# Mutations in a helical minibinder against a bacterial sulfurtransferase

An arginine on one helix of the target, a bacterial sulfurtransferase, is met by both helices of the starting 83-residue minibinder. Around it lie lysines, tyrosines, small polar and nonpolar side chains, and the target's C-terminal tail.

Target sequence: MSFSYNGRVFLTDSEGFLLNKDEWSENLMLFMAQNLGLTLTEQHKIVIYEVRAYYKEYATTPAMRVLITTLKKKGHTDLASSVTLARLFPDGAAKTAAKLAGLPKPVKCI

Starting binder sequence: SKHRIRTLMRQIQRLAAKMDKINRKVIRKAFRVEDLEARGAGRFRGEIARLRREIRALDAINDALDIPLLDLLDQLRIARRAQ

The two are predicted to dock like this:
């Protein structure tokens, strides 16, 4: 699968996850979010960047609860709730944040 | 070692899945409270109070489970860096 942005073609899997994580940029993130009908606020970006930081450390993306716990540890207590994340990402916070973070589709979430 | 990393990942996955079941109950109850408030907070005062108590109890369980979850994550981080 693929999509085009700024005259470039970006390869994805069948669910829209970027195949080459090194192609990610903040502008690409904003474009992908727009295609999902999601306007990113600062709160959304904090969550997405936390998923990127988690991936750098663990080479996988966090499960929903792990994401909540790491946000709390980092001092983002306003975001560290299942209800808040469900409101920010109605189709699933862990999965959507990983997609917008330009990371591979998680095979095993931890 | 690779075995320890796999074991820790499985332990984290099992604990996170248990906690995520609790999260889903919290979300459902929180959205129910929101719906009842929109229909008439005073009329449904008793049901709203009960749901909020249930939410607090569920969140307290997950807060307690955060402790072993963070410990497992720290162990995994250390094990991965030792490779």
């Amino acid at each position: 699968m693929s999509f085009s942005y700024n005259g470039r073609v970006f390869l994805t899997d069948s669910e829209g996850f970027l195949l080459n994580k090194d192609e990610w940029s903040e502008n690409l993130m904003l474009f992908m979010a727009q295609n999902l009908g999601l306007t990113l606020t600062e709160q959304h970006k904090i969550v997405i960047y936390e998923v990127r930081a988690y991936y750098k450390e663990y080479a996988t993306t966090p499960a929903m609860r792990v994401l909540i716990t790491t946000l709390k540890k980092k001092g983002h207590t306003d975001l560290a709730s299942s209800v808040t994340l469900a409101r920010l990402f109605p189709d699933g916070a862990a999965k959507t944040a990983a997609k917008l973070a330009g990371l591979p589709k998680p095979v095993k979430c931890i | 070692s690779k075995h320890r990393i796999r074991t820790l990942m499985r332990q984290i996955q099992r604990l996170a899945a248990k906690m995520d079941k609790i999260n889903r109950k919290v979300i459902r109850k929180a959205f129910r409270v929101e719906d009842l408030e929109a229909r008439g907070a005073g009329r449904f005062r008793g049901e709203i109070a009960r749901l909020r108590r249930e939410i607090r109890a569920l969140d307290a369980i997950n807060d307690a489970l955060d402790i072993p979850l963070l410990d497992l994550l720290d162990q995994l981080r250390i094990a991965r860096r030792a490779q």

All structures and effects on binding described here are computed predictions, not laboratory measurements. Each design makes one mutation in the binder and is compared with the best design so far, initially the starting sequence.

1. Asparagine 62 to glutamine lengthens a side chain on the binder's second helix that rests against target Arg65. Predicted affinity is about the same, and the mutation is not kept. Gln62 also lies against Arg65, so either amide seems to serve.

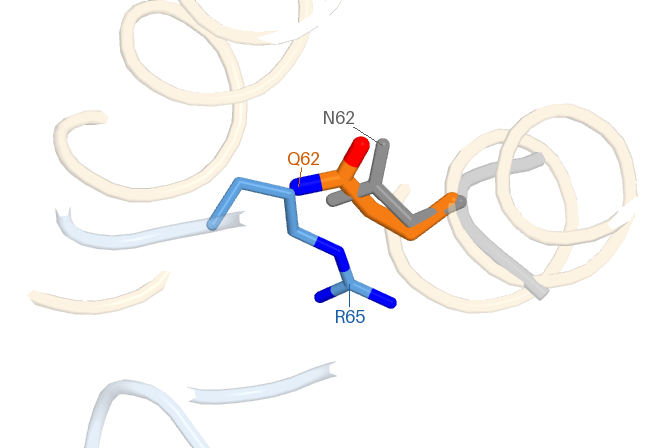
Asparagine 62 to glutamine beside target Arg65, with the old side chain gray, the new one orange and the target blue. The close-ups each come from a single predicted structure, whose polar contacts are dashed; a bond that most other predictions lack is treated as absent in the text.

2. Aspartate 20 to phenylalanine replaces a first-helix residue that touches target Met64 and Arg65 and hydrogen-bonds to the Arg65 backbone. Predicted affinity decreases, so Asp20 stays. Phe20 retains only the Met64 contact, and its nonpolar ring probably cannot make up for the lost hydrogen bond.

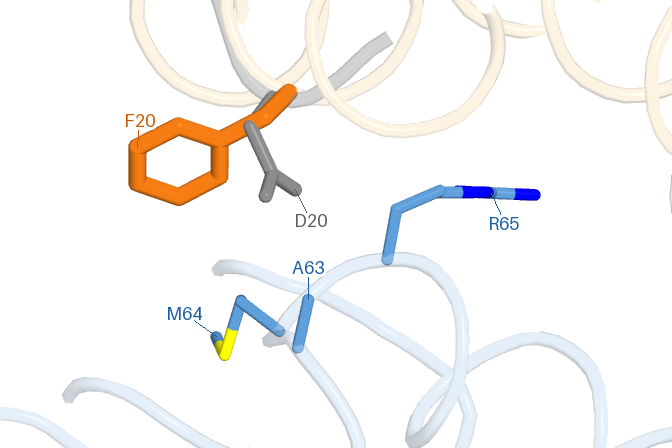
Aspartate 20 to phenylalanine, with target Ala63, Met64 and Arg65.

3. Aspartate 66 to lysine reverses the charge of a second-helix residue that forms salt bridges with target Arg65 and Lys72 and a hydrogen bond with Thr69. Predicted affinity is far lower, and the design is dropped. The binder can no longer be placed reliably, plausibly because a positive charge would now face two others.

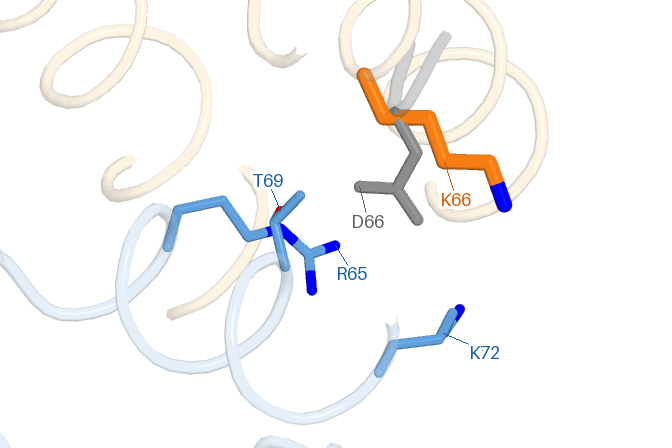
Aspartate 66 to lysine, with target Arg65, Thr69 and Lys72.

4. Aspartate 66 to alanine removes the same carboxylate from among target Arg65, Thr69 and Lys72. Predicted affinity decreases sharply, and Asp66 is retained. Ala66 only grazes Thr69, and binder Asp74 loses its salt bridge to target Lys73, although binder Asp63 gains one to Arg65. Since a neutral residue also does badly, the aspartate's own bonds appear to matter.

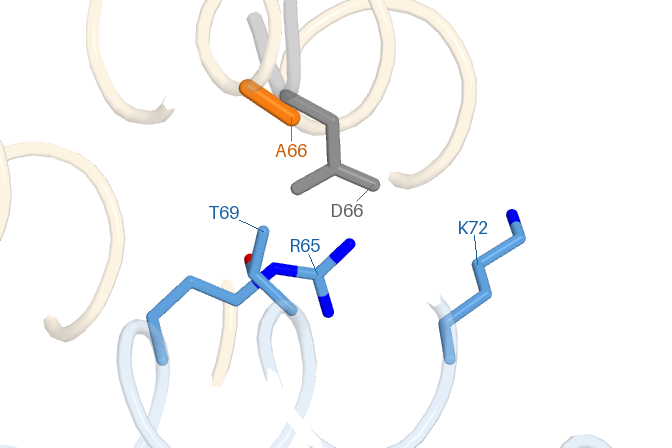
Aspartate 66 to alanine, with target Arg65, Thr69 and Lys72.

5. Asparagine 23 to tryptophan enlarges a first-helix residue lying against target Ser82. The result is a much lower predicted affinity, and the mutation is discarded. No dependable binding arrangement emerges, which suggests that the indole ring is too large for this spot.

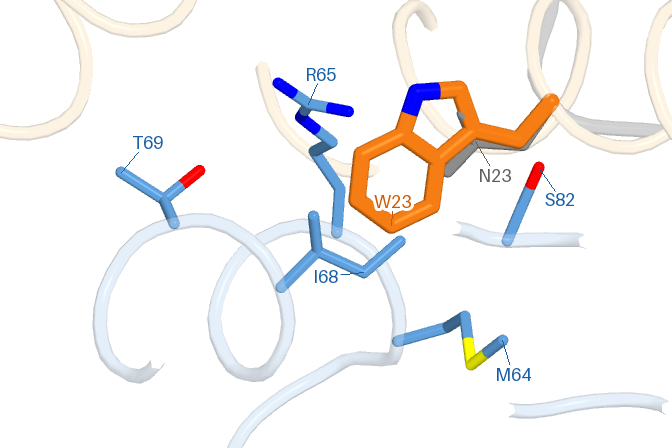
Asparagine 23 to tryptophan, overlaid on the earlier design's pose, with target Met64, Arg65, Ile68, Thr69 and Ser82.

6. Isoleucine 27 to valine trims a first-helix side chain that contacts target Ser82, Val83 and Ala86. Predicted affinity is essentially unchanged, and Ile27 stays. Val27 still meets Ser82 and Val83, while binder Asn23 gains a hydrogen bond to target Arg65. The lost Ala86 contact may be minor, or offset by that bond.

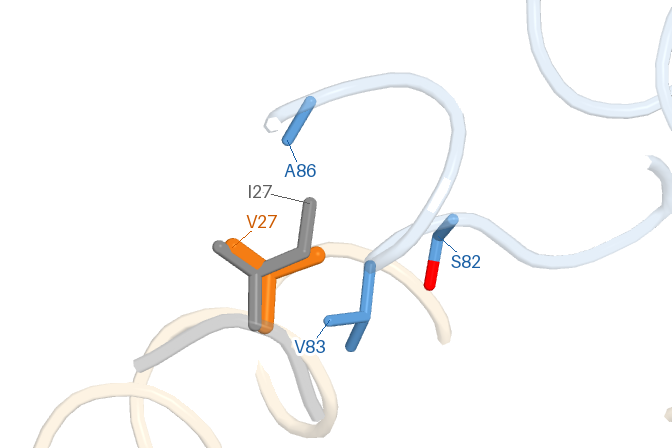
Isoleucine 27 to valine, with target Ser82, Val83 and Ala86.

7. Leucine 69 to glutamine puts an amide where the second helix sits on target Val66 and Thr69. Predicted affinity is far lower, so the leucine remains. Gln69 touches only Val66, binder Asp20 loses its hold on target Arg65, and binder Asp74 parts from target Lys73. A polar group in this largely nonpolar contact likely unsettles both helices.

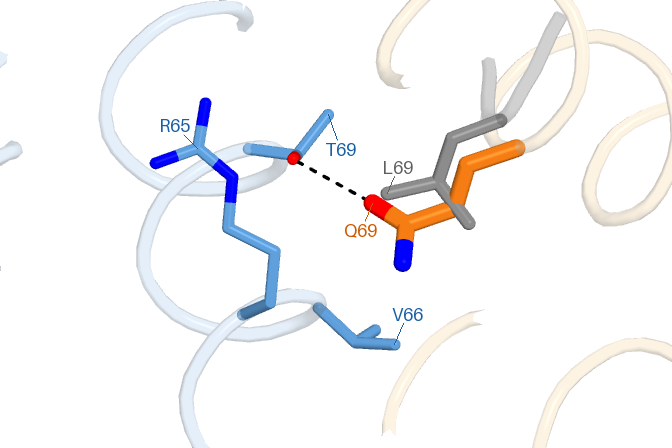
Leucine 69 to glutamine, with target Arg65, Val66 and Thr69.

8. Methionine 9 to valine shortens a first-helix residue that reaches Ile110 at the target's C terminus. Predicted affinity holds roughly level, and the design is not adopted. Val9 makes no lasting target contact, while binder Gln13 picks up target Val107. The methionine's contact seems to contribute little.

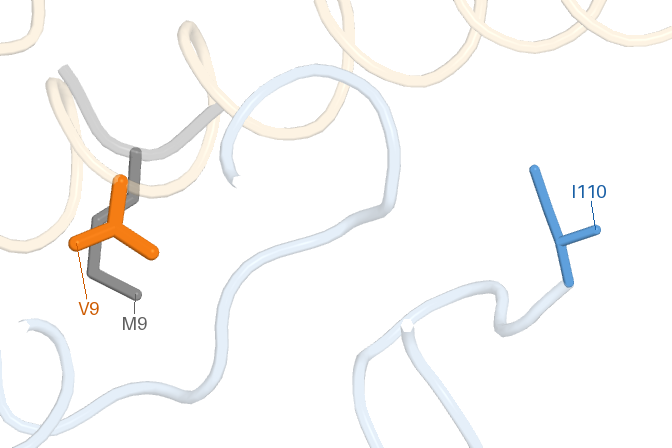
Methionine 9 to valine, with target Ile110.

9. Methionine 9 to phenylalanine exchanges that flexible neighbor of target Ile110 for an aromatic ring. Predicted affinity increases, and this becomes the best design so far. Phe9 rests on Thr60 in a target loop, and binder Leu73 gains contact with target Tyr58, though binder Arg80 loses a hydrogen bond to that tyrosine's backbone. The broad, rigid ring may cover the loop better than methionine does.

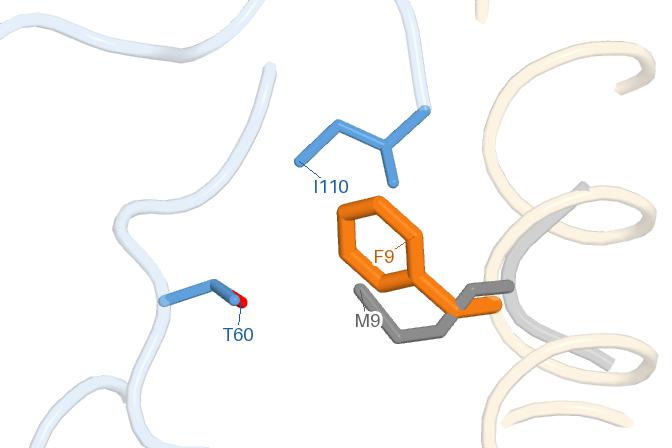
Methionine 9 to phenylalanine, with target Thr60 and Ile110.

10. Aspartate 20 to glutamate, made with Phe9 in place, lengthens the acid that touches target Met64 and Arg65 and bonds to the latter's backbone. Predicted affinity is lower, and Asp20 is kept. Glu20 merely brushes both residues, and binder Phe9 leaves target Thr60. With the charge preserved, the likely cause is a carboxylate held too far out for the backbone bond.

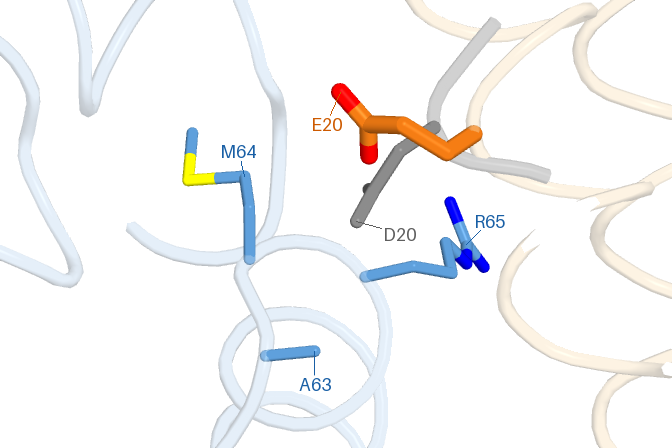
Aspartate 20 to glutamate, with target Ala63, Met64 and Arg65.

11. Glutamine 13 to methionine replaces a first-helix amide that, in the best design so far, hydrogen-bonds to the backbone of target Val107. There is no clear change in predicted affinity, and Gln13 stays. Met13 lies against target Cys109, apparently an even trade of a polar contact for a nonpolar one.

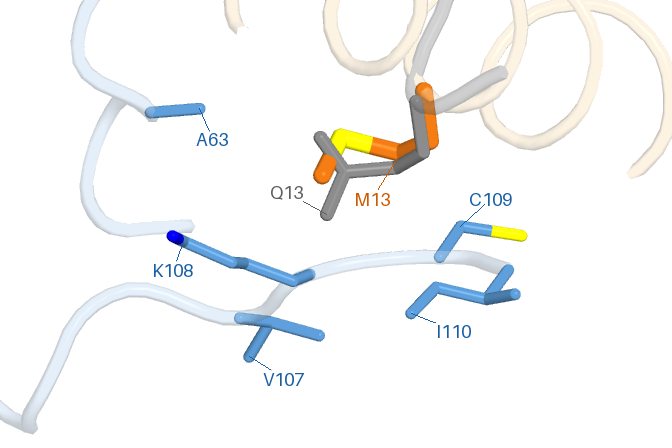
Glutamine 13 to methionine, with target Ala63, Val107, Lys108, Cys109 and Ile110.

12. Phenylalanine 9 to leucine substitutes a branched aliphatic group for the ring on target Thr60. Predicted affinity decreases, so Phe9 is carried on. Leu9 also touches Thr60, and the contacts alone do not explain the difference. The ring's larger, flatter surface may be what counts.

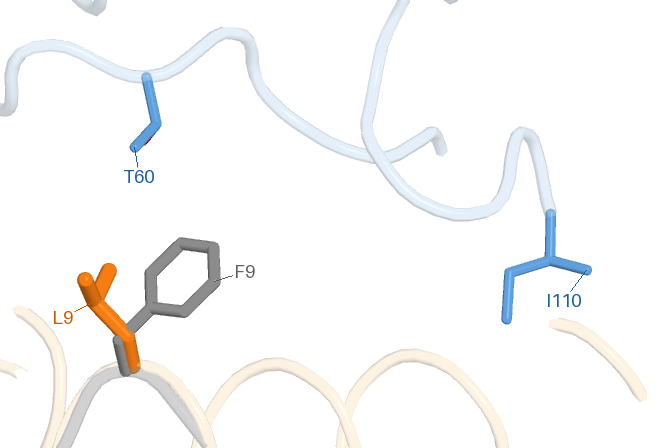
Phenylalanine 9 to leucine, with target Thr60 and Ile110.

13. Leucine 73 to valine shrinks a second-helix residue that sits among target Tyr54, Tyr58 and Val66 and hydrogen-bonds through its backbone to Tyr58. Predicted affinity stays about level, and Leu73 remains. Val73 only rests against Tyr58, while binder Asp63 switches from target Lys72 to Arg65 and binder Leu69 also reaches Arg65. These shifts may compensate for the lost contacts.

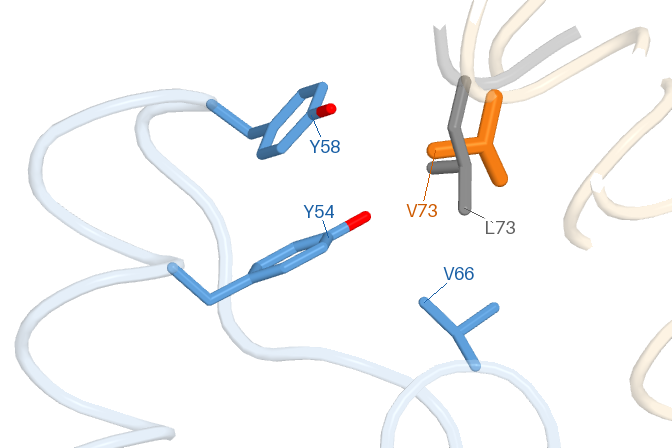
Leucine 73 to valine, with target Tyr54, Tyr58 and Val66.

14. Methionine 19 to tryptophan places an aromatic group where the first helix leans on target Arg65. A large decrease in predicted affinity follows, and Met19 is kept. The binder's position on the target becomes uncertain, perhaps because a rigid indole cannot fit around the arginine as methionine can.

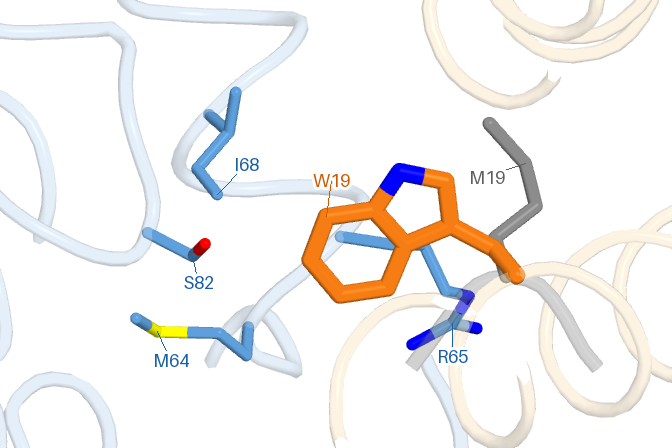
Methionine 19 to tryptophan, with target Met64, Arg65, Ile68 and Ser82.

15. Aspartate 20 to methionine swaps the acid beside target Met64 and Arg65 for a flexible nonpolar chain. Predicted affinity is lower, and the mutation is set aside. Met20 touches both residues without the backbone hydrogen bond, and binder Phe9 loses target Thr60. Phenylalanine, glutamate and methionine all lack that bond, making it the likeliest reason aspartate is preferred.

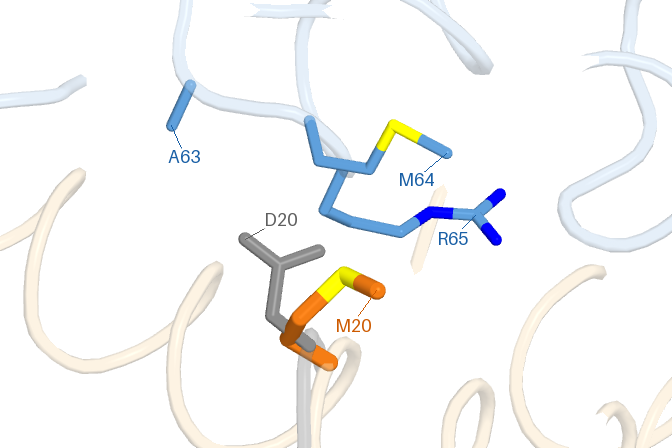
Aspartate 20 to methionine, with target Ala63, Met64 and Arg65.

16. Arginine 77 to tyrosine alters a second-helix residue lying along target Glu57 and Tyr58. Predicted affinity decreases, and Arg77 stays. Tyr77 meets only Glu57, and binder Leu73 loses both its contact with target Tyr54 and its hydrogen bond to Tyr58, although binder Phe9 now reaches Tyr58. The new ring probably disturbs how the helix seats on these tyrosines.

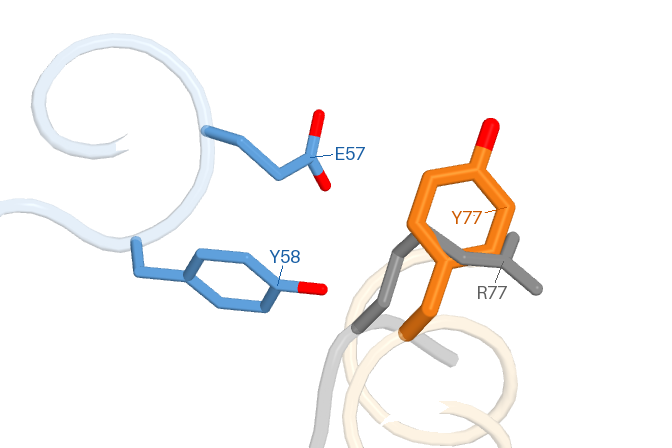
Arginine 77 to tyrosine, with target Glu57 and Tyr58.

17. Asparagine 23 to aspartate gives a negative charge to the residue against target Ser82, with little change in shape. Predicted affinity is higher, and the mutation is kept. Asp23 stays on Ser82 and adds a salt bridge to target Arg65, which now lies against binder Leu69 in place of Asp20. The gain likely comes from pairing the arginine with another acid without adding bulk.

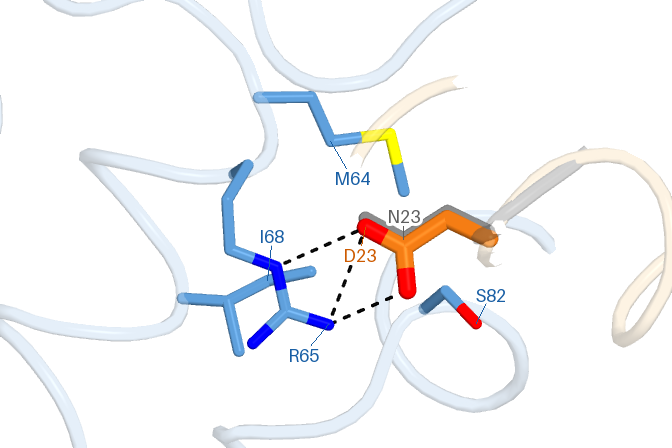
Asparagine 23 to aspartate, with target Met64, Arg65, Ile68 and Ser82.

The best design overall combines methionine 9 to phenylalanine with asparagine 23 to aspartate. Its predicted affinity is far higher than that of the starting binder, and its interface is modelled with confidence.

Final binder sequence: SKHRIRTLFRQIQRLAAKMDKIDRKVIRKAFRVEDLEARGAGRFRGEIARLRREIRALDAINDALDIPLLDLLDQLRIARRAQ

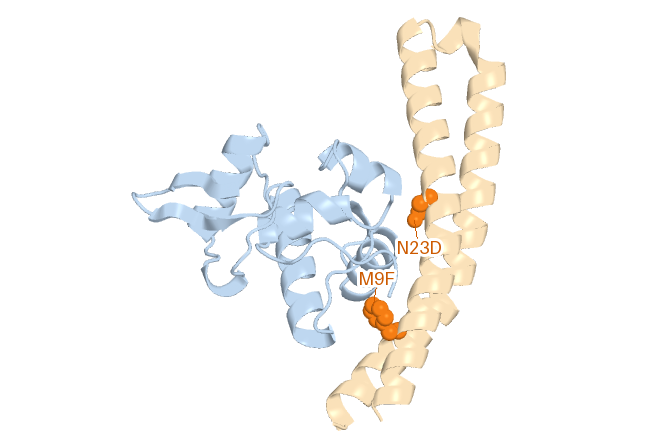
The whole final complex, with the target pale blue, the binder pale orange, and the Phe9 and Asp23 side chains as orange spheres.

The predictions favor a binder that surrounds target Arg65 with short acidic side chains. Binder Asp66 bridges it and target Lys72, Asp23 pairs with it from the other helix, and Asp20 bonds to its backbone. Nonpolar Met19 and Leu69 flank these acids, and at binder position 9, near target Thr60 and Ile110, phenylalanine does better than methionine, valine or leucine. Binder Arg77 suits target Glu57 and Tyr58 better than tyrosine does, while positions 13, 27, 62 and 73 each tolerate the one substitution tried.

The predictions weigh most heavily against removing or reversing the charge at binder position 66, putting polar glutamine at 69, or placing tryptophan at 19 or 23. They also disfavor longer side chains at 20, even one that keeps the negative charge.